Interviewer: The target is a bacterial transcriptional regulator, possibly a single domain of it: MGFVSKEKFAVEVGKRIKKYREEAGMSQEELAHKCEMYRTYIGHLENGRYSPSAYILMKIAKSLKTPIQNLYP

The starting nanobody, numbered sequentially along its chain, is: QVQLVETGGGLVQAGGSLRLSCAASGNISSFSVMGWFRQAPGKQRELVAAIFSDGDTDYADSVKGRFTISRDNTKGSVYLQMNSLKPEDTAVYYCAASYNFYSPNDIDYWGRGTQVTVSS

In silico complex, binder last:
């Protein structure tokens, strides 16, 4: 039994962030403002460049008004 | 220890331009982000522009198209070119630097600020 790679995990989390942001009708700038983050950081997360901490994911999920489980693969 | 020193502030007529400079002392090549914040009287300090170590930039909507941030990594300097200035741009402008690249609320070093006053 193995774990997915950090890189594959980051890509999937990023896809889910983008999916739920677009479903909520938010731009990256709007989400960044609600999360108190830089827009460029939201962009990098959506592109799978970084694995966000649990705290970062909690802030994003709350700002998107979606359960945090939806952001995990 | 890092110190940030702003220069270039002053009084300018509306429609005019100013160029702010921020010189950093000490070991500065490792900052993930440098940028400019401003604070008008009675208002909260707000992000104006940020430049990241990879060259990406962020701007407040109110300054997009009028202000340009740039960085000279060899000198450890950051610049803000402010064009088409409006009275609403009147504020104290602060240089800022951080090792944190995800939040503008988590700044490691602040400059002392430089006054920009735009008269109508």
């Amino acid at each position: 039994m193995g774990f997915v790679s950090k890189e594959k995990f980051a890509v999937e989390v990023g896809k889910r962030i983008k999916k739920y942001r677009e479903e909520a009708g938010m731009s990256q700038e709007e989400l960044a403002h609600k999360c108190e983050m830089y827009r460029t950081y939201i962009g990098h997360l959506e592109n799978g460049r970084y694995s966000p901490s649990a705290y970062i994911l909690m802030k994003i999920a709350k700002s998107l008004k979606t359960p945090i489980q939806n952001l995990y693969p | 220890q890092v110190q940030l020193v702003e220069t270039g502030g002053g009084l300018v007529q509306a429609g005019g331009s100013l160029r702010l400079s921020c010189a950093a002392s000490g070991n500065i090549s490792s900052f993930s982000v440098m940028g400019w914040f401003r604070q008008a009287p009675g208002k909260q300090r707000e992000l104006v522009a940020a430049i990241f170590s990879d060259g990406d930039t962020d701007y407040a909507d109110s300054v997009k198209g009028r202000f340009t941030i740039s960085r000279d990594n060899t000198k450890g300097s950051v610049y803000l070119q402010m064009n088409s200035l409006k009275p609403e741009d009147t504020a104290v402008y602060y240089c800022a630097a951080s090792y944190n690249f995800y939040s503008p609320n988590d700044i490691d070093y602040w400059g002392r600020g430089t006054q920009v006053t735009v008269s109508s």

Designer: Every structure and outcome here reflects a computed view of the interface rather than a laboratory measurement.

Interviewer: Is T57V predicted to help or harm binding?

Designer: Neither, really. Binder T57, in CDR2, makes a backbone hydrogen bond to target R39, whereas valine only grazes R39 and T40. The salt bridges from binder D58 to target R39 and binder K64 to target E29 also disappear, apparently at little cost. The starting design remains the incumbent.

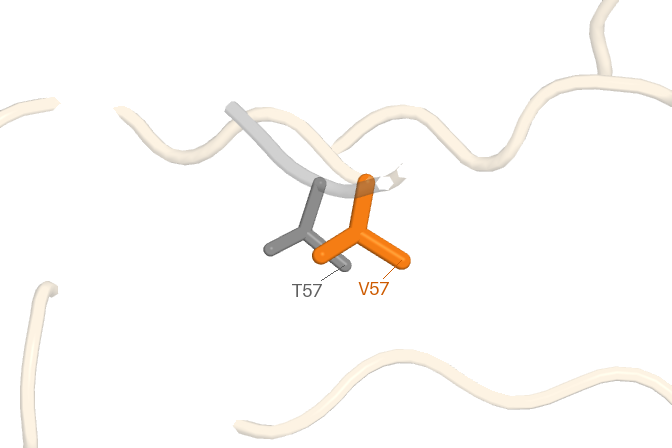
T57V, with no target residue near enough to draw; close-ups show old side chains in gray, new ones in orange and target residues in blue. Dashes in these pictures mark polar contacts in a single prediction; the description keeps to bonds found in a majority of the models.

Interviewer: Does D58E leave predicted binding better or worse than the incumbent's?

Designer: Better. In CDR2, aspartate hydrogen-bonds to the backbone of target R39, forms a salt bridge with its side chain and rests against T40. Glutamate gives up the bridge but packs against Y38, R39 and T40, and adds hydrogen bonds to T40's backbone and side chain. Its extra reach probably suits this spot, where a target loop enters a helix. Although binder A50 loses contact with target Y38 and the K64 bridge drops out, D58E is carried forward.

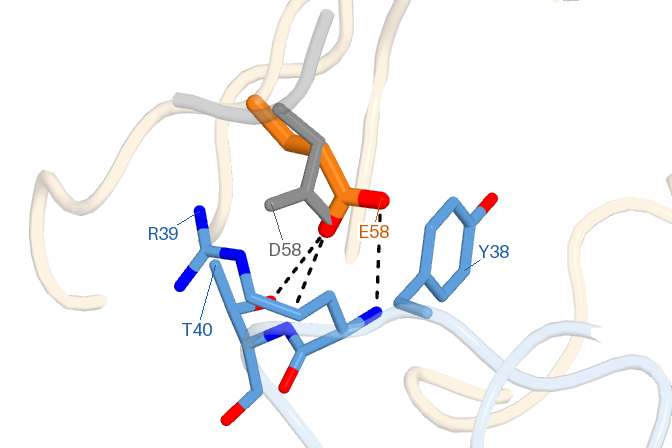
D58E beside target Y38, R39 and T40.

Interviewer: How is modelled binding affected by T57A+E58I?

Designer: Very negatively, and no reliable pose emerges. Binder T57 only brushes the target in the incumbent, while E58 is hydrogen-bonded to R39 and T40. Isoleucine's side chain cannot make such bonds, so it is the likelier culprit, though the substitutions aren't separated.

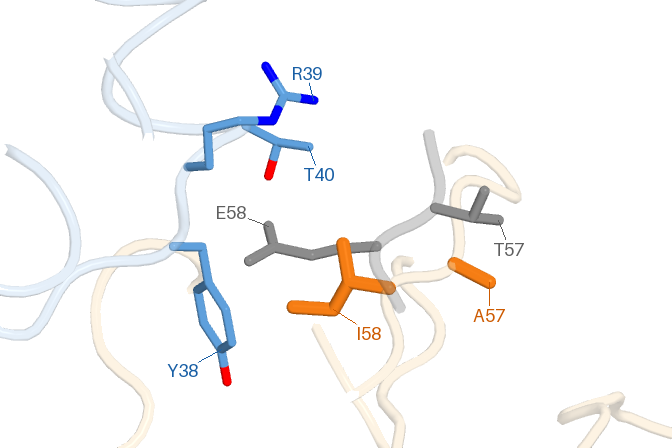
T57A+E58I with target Y38, R39 and T40.

Interviewer: Compare the F52S variant with the incumbent: which is expected to bind more tightly?

Designer: The incumbent. The F52 ring in CDR2 lies against target Y38 and T40, and serine makes no lasting contact. A small polar side chain presumably leaves that surface uncovered.

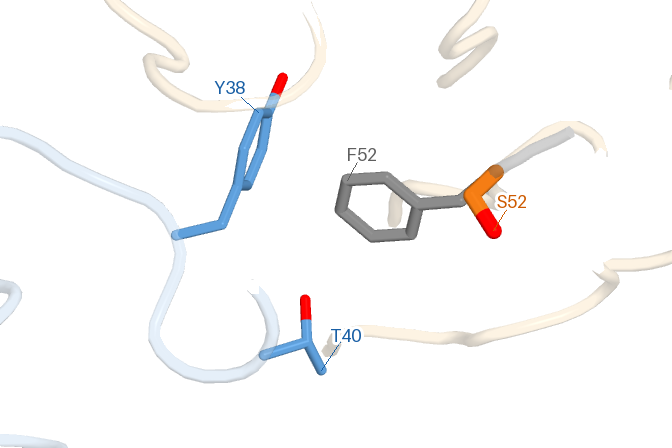
F52S near target Y38 and T40.

Interviewer: For V33F+F52Y, which way does predicted binding move?

Designer: Sharply downward, with no dependable placement on the target. Binder V33, in CDR1, and F52 both touch target Y38. Adding a ring at one position and a hydroxyl at the other may crowd that tyrosine, but either could be responsible.

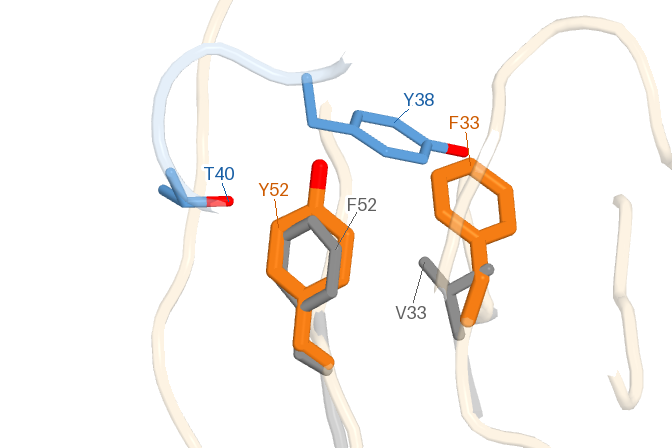
V33F+F52Y laid onto the incumbent's pose, with target Y38 and T40.

Interviewer: Tell me plainly whether F52V helps or harms in the prediction.

Designer: It harms. Valine loses phenylalanine's contact with target Y38 and scarcely reaches T40. Binder F101 picks up packing against target H44, which doesn't make up the loss. Taken with serine, this suggests that position 52 needs size as well as hydrophobicity.

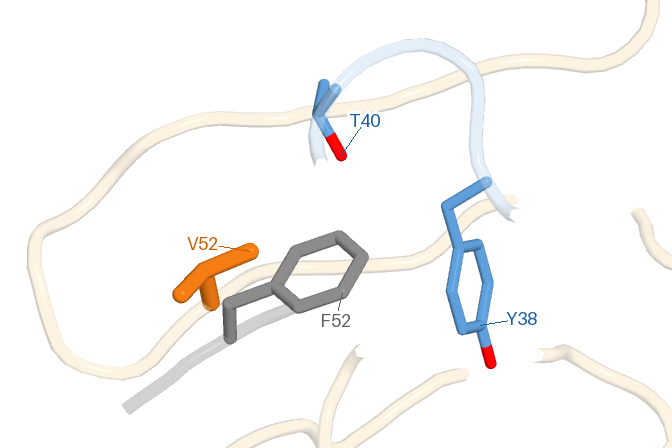
F52V alongside target Y38 and T40.

Interviewer: Is Y102F+S103I modelled to bind better or worse than the incumbent?

Designer: Far worse, and the pose becomes uncertain. In CDR3, Y102 pairs backbone to backbone with target Y38 and packs against Y41 and I56, while S103 hydrogen-bonds to the backbone of target E36. Both binder residues lose a hydroxyl, and isoleucine adds branching that might disturb the loop. I can't divide the blame.

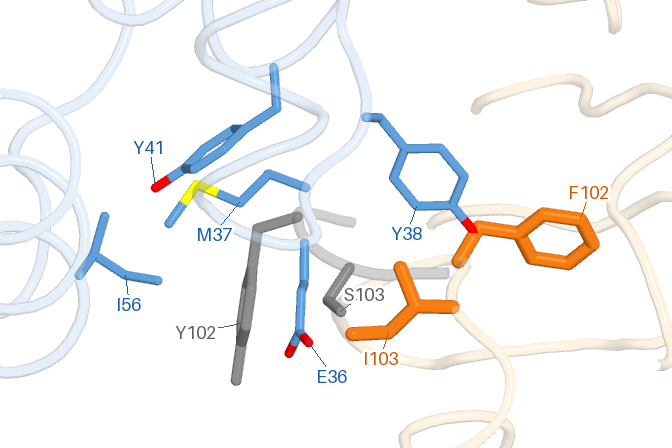
Y102F+S103I superposed on the incumbent's pose, with target E36, M37, Y38, Y41 and I56.

Interviewer: What does F52G+P104I do to predicted binding?

Designer: It weakens it greatly, leaving no trustworthy pose. Glycine removes the ring that covers target Y38 and T40, and isoleucine replaces the CDR3 proline resting on target M37 and Y38. Disturbing both neighbours of Y38, and perhaps loosening both binder loops, may be too much.

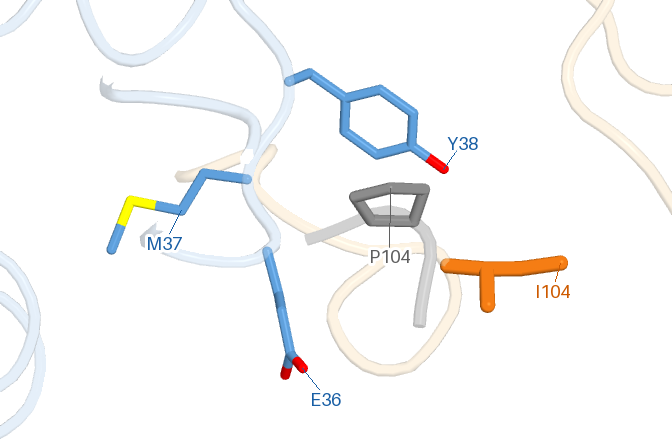
P104I, from F52G+P104I, with target E36, M37 and Y38.

Interviewer: Which should bind more tightly in the model, D54S+F101W or the incumbent?

Designer: The incumbent. Binder D54, in CDR2, forms a salt bridge with target R49, and serine finds no steady partner. In CDR3, tryptophan keeps F101's packing against target Y41 and Y50 and also reaches H44. The lost bridge or the bulkier ring could be at fault; the pair doesn't tell us which.

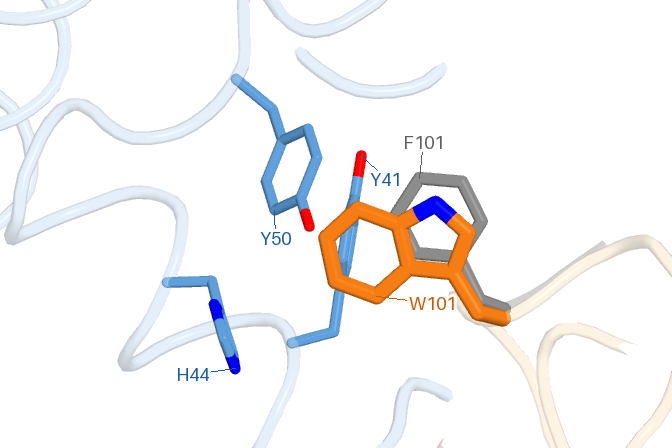
F101W, from D54S+F101W, among target Y41, H44 and Y50.

Interviewer: In which direction does V33F+Y102F shift computed binding?

Designer: Steeply downward, without a credible pose. Binder V33's compact contact with target Y38 must now accommodate a ring, and position 102 loses its hydroxyl near target Y41 and I56. Each substitution has now appeared in two poor variants, but neither has appeared alone.

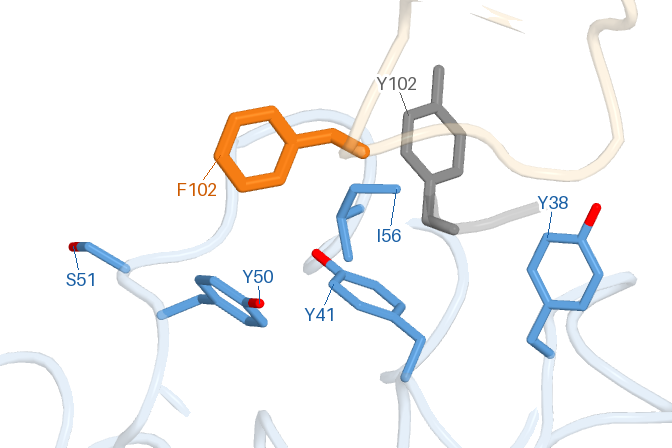
V33F+Y102F laid onto the incumbent's pose, showing Y102F with target Y38, Y41, Y50, S51 and I56.

Interviewer: Is D54S+Y102E expected to help or harm binding?

Designer: It helps, and becomes the incumbent. Serine again gives up the salt bridge to target R49. Glutamate keeps tyrosine's backbone pairing with target Y38 and its packing against Y41 and I56, so position 102 needs no ring for those contacts. Binder D56 also gains contact with target T40. These similar contacts don't really explain the gain, and neither substitution can claim it alone.

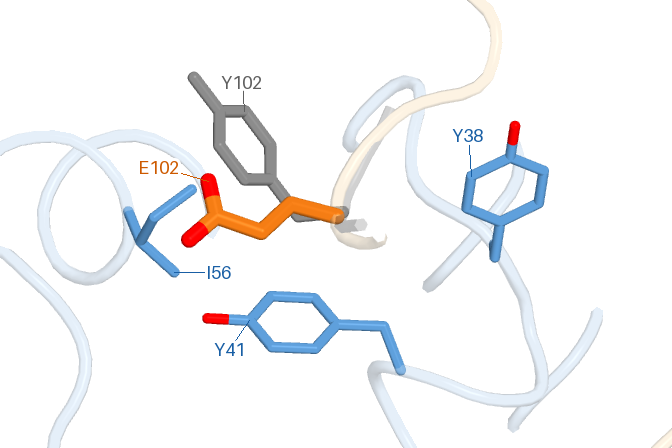
Y102E, from D54S+Y102E, with target Y38, Y41 and I56.

Interviewer: Does E58D+E102Y leave modelled binding better or worse?

Designer: Much worse. Aspartate retains the hydrogen bonds to target R39 and T40, packs against T40 and recovers the R39 salt bridge, but lacks glutamate's packing against Y38 and R39. Tyrosine makes the same contacts as E102. This variant is the starting design with only D54S, which suggests that at least one of the glutamates matters considerably.

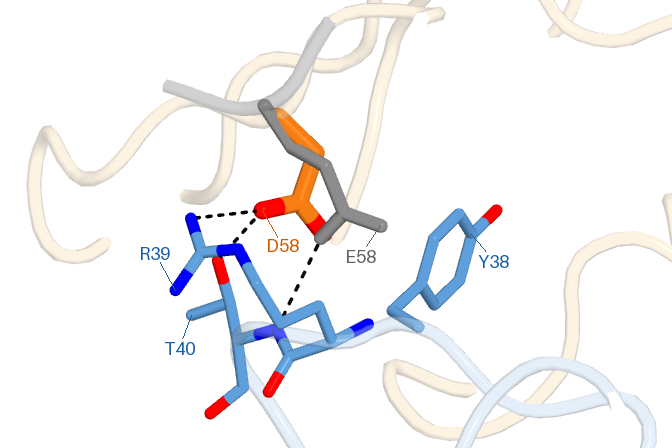
E58D, from E58D+E102Y, beside target Y38, R39 and T40.

Interviewer: How does S103F+N105S affect predicted binding?

Designer: Positively, and both substitutions are carried forward. These CDR3 positions lose their hydrogen bonds to target E36, and S105 has no consistent contact. F103 instead packs against target M37 and the helix residues Y55, I56 and K59. Covering that largely nonpolar patch plausibly outweighs the lost bonds, though N105S may contribute too.

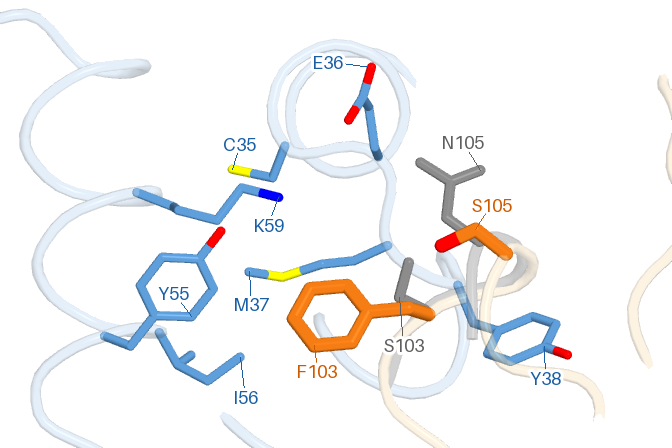
S103F+N105S with target C35, E36, M37, Y38, Y55, I56 and K59.

Interviewer: Between F103V+P104I and the incumbent, which is the tighter predicted binder?

Designer: The incumbent, by a wide margin. Valine only skims the patch that phenylalanine covers and misses target Y55. Isoleucine keeps proline's contacts with target M37 and Y38, adding packing and a backbone hydrogen bond with E36. The lost ring is a natural suspect, but losing proline's rigidity could also matter.

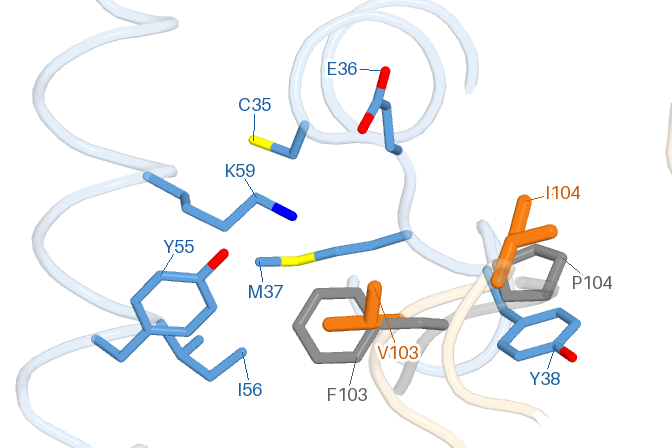
F103V+P104I with target C35, E36, M37, Y38, Y55, I56 and K59.

Interviewer: For F52A, what is the direction of any change in expected binding?

Designer: Strongly downward, and the binder has no convincing placement. A methyl group presumably cannot replace the ring's cover over target Y38 and T40. Serine, valine and alanine each fall short as single substitutions, making a good case for phenylalanine.

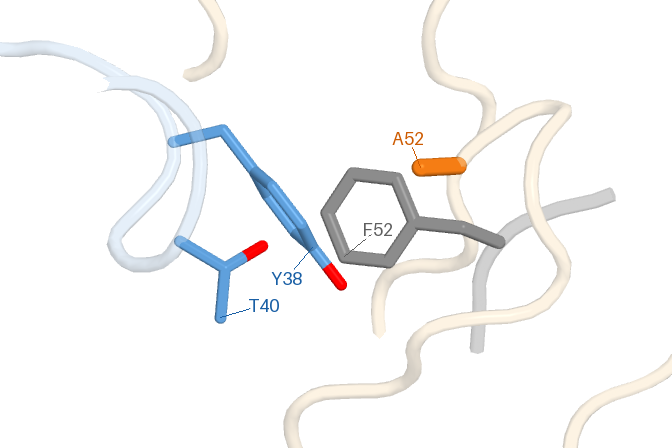
F52A near target Y38 and T40.

Interviewer: Does F101N+E102G help or harm, as modelled?

Designer: It harms greatly, and no firm pose remains. Asparagine replaces the ring lying against target Y41 and Y50, and glycine removes the side chain touching Y41 and I56. Glycine could still pair with target Y38 through its backbone, but may make CDR3 too flexible. Their separate effects are unknown.

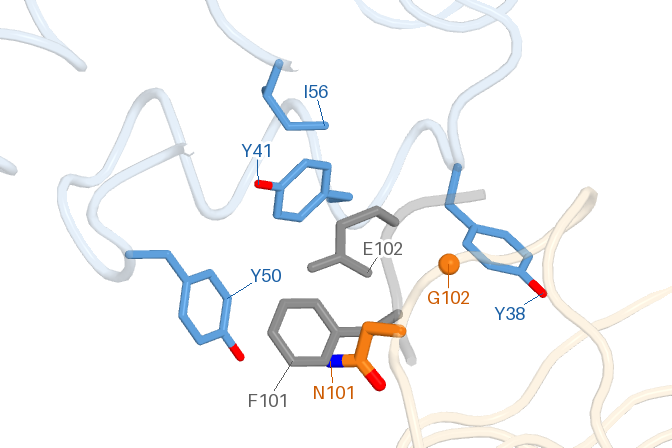
F101N+E102G superposed on the incumbent's pose, with target Y38, Y41, Y50 and I56.

Interviewer: Is predicted binding better or worse with P104H?

Designer: Worse. Histidine keeps proline's packing against target M37 and Y38, and adds packing and a backbone hydrogen bond with E36. Binder S105 also touches E36, while the bridge from binder K64 to target E29, present again in the incumbent, is lost. Isoleucine makes the same added contacts at 104 in another losing variant, so proline's value may lie in holding the loop's shape. The incumbent stays.

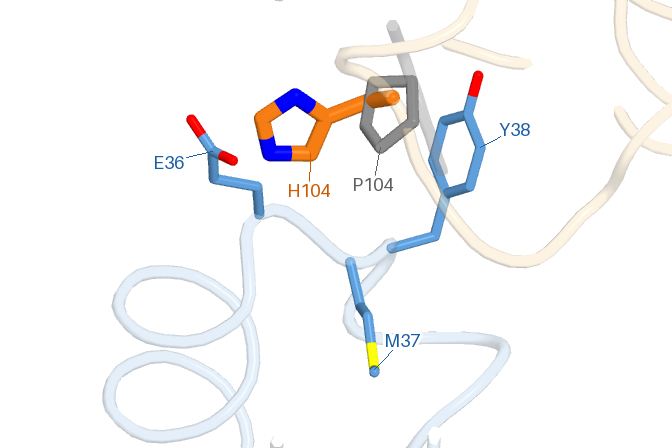
P104H with target E36, M37 and Y38.

Interviewer: Which design comes out best overall?

Designer: The one carrying D54S+D58E+Y102E+S103F+N105S. It is predicted to bind far better than the start, with a confidently modelled interface. Its sequence is: QVQLVETGGGLVQAGGSLRLSCAASGNISSFSVMGWFRQAPGKQRELVAAIFSSGDTEYADSVKGRFTISRDNTKGSVYLQMNSLKPEDTAVYYCAASYNFEFPSDIDYWGRGTQVTVSS

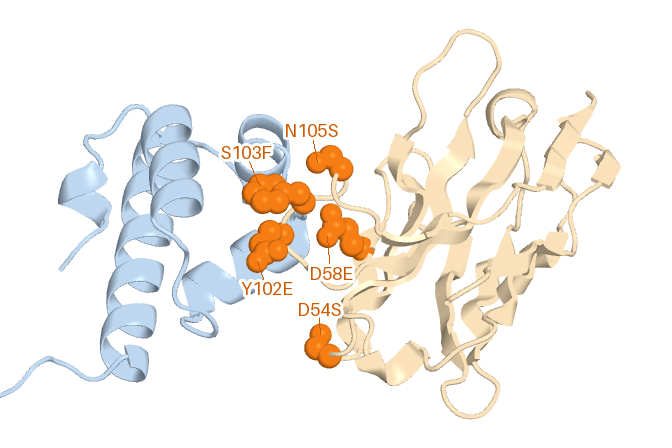
The whole final complex, with the target in pale blue, the binder in pale orange and side chains that differ from the start as orange spheres.

Interviewer: What does this target want from a binder?

Designer: The predictions favor surrounding target Y38 with binder V33, framework L47, F52, E58 and P104, while position 102 pairs with its backbone. The clearest preferences, from single substitutions, are phenylalanine at 52, proline at 104, and glutamate over aspartate at 58, where it hydrogen-bonds to target R39 and T40. Binder D56 adds a hydrogen bond to target H44.

In CDR3, they favor phenylalanine at 101 against target Y41 and Y50, glutamate at 102 against Y41 and I56, and phenylalanine at 103 over M37, Y55, I56 and K59. Those preferences rest on paired substitutions, so they are less certain.

Avoid shrinking F52 or replacing P104, and be wary of a ring at 33, a nonpolar residue at 58, or small side chains at 101 to 103. The salt bridges to target R39 and R49 and the hydrogen bonds to E36 appear expendable: the predictions favor close packing around Y38 and the nearby nonpolar patch over simply adding contacts.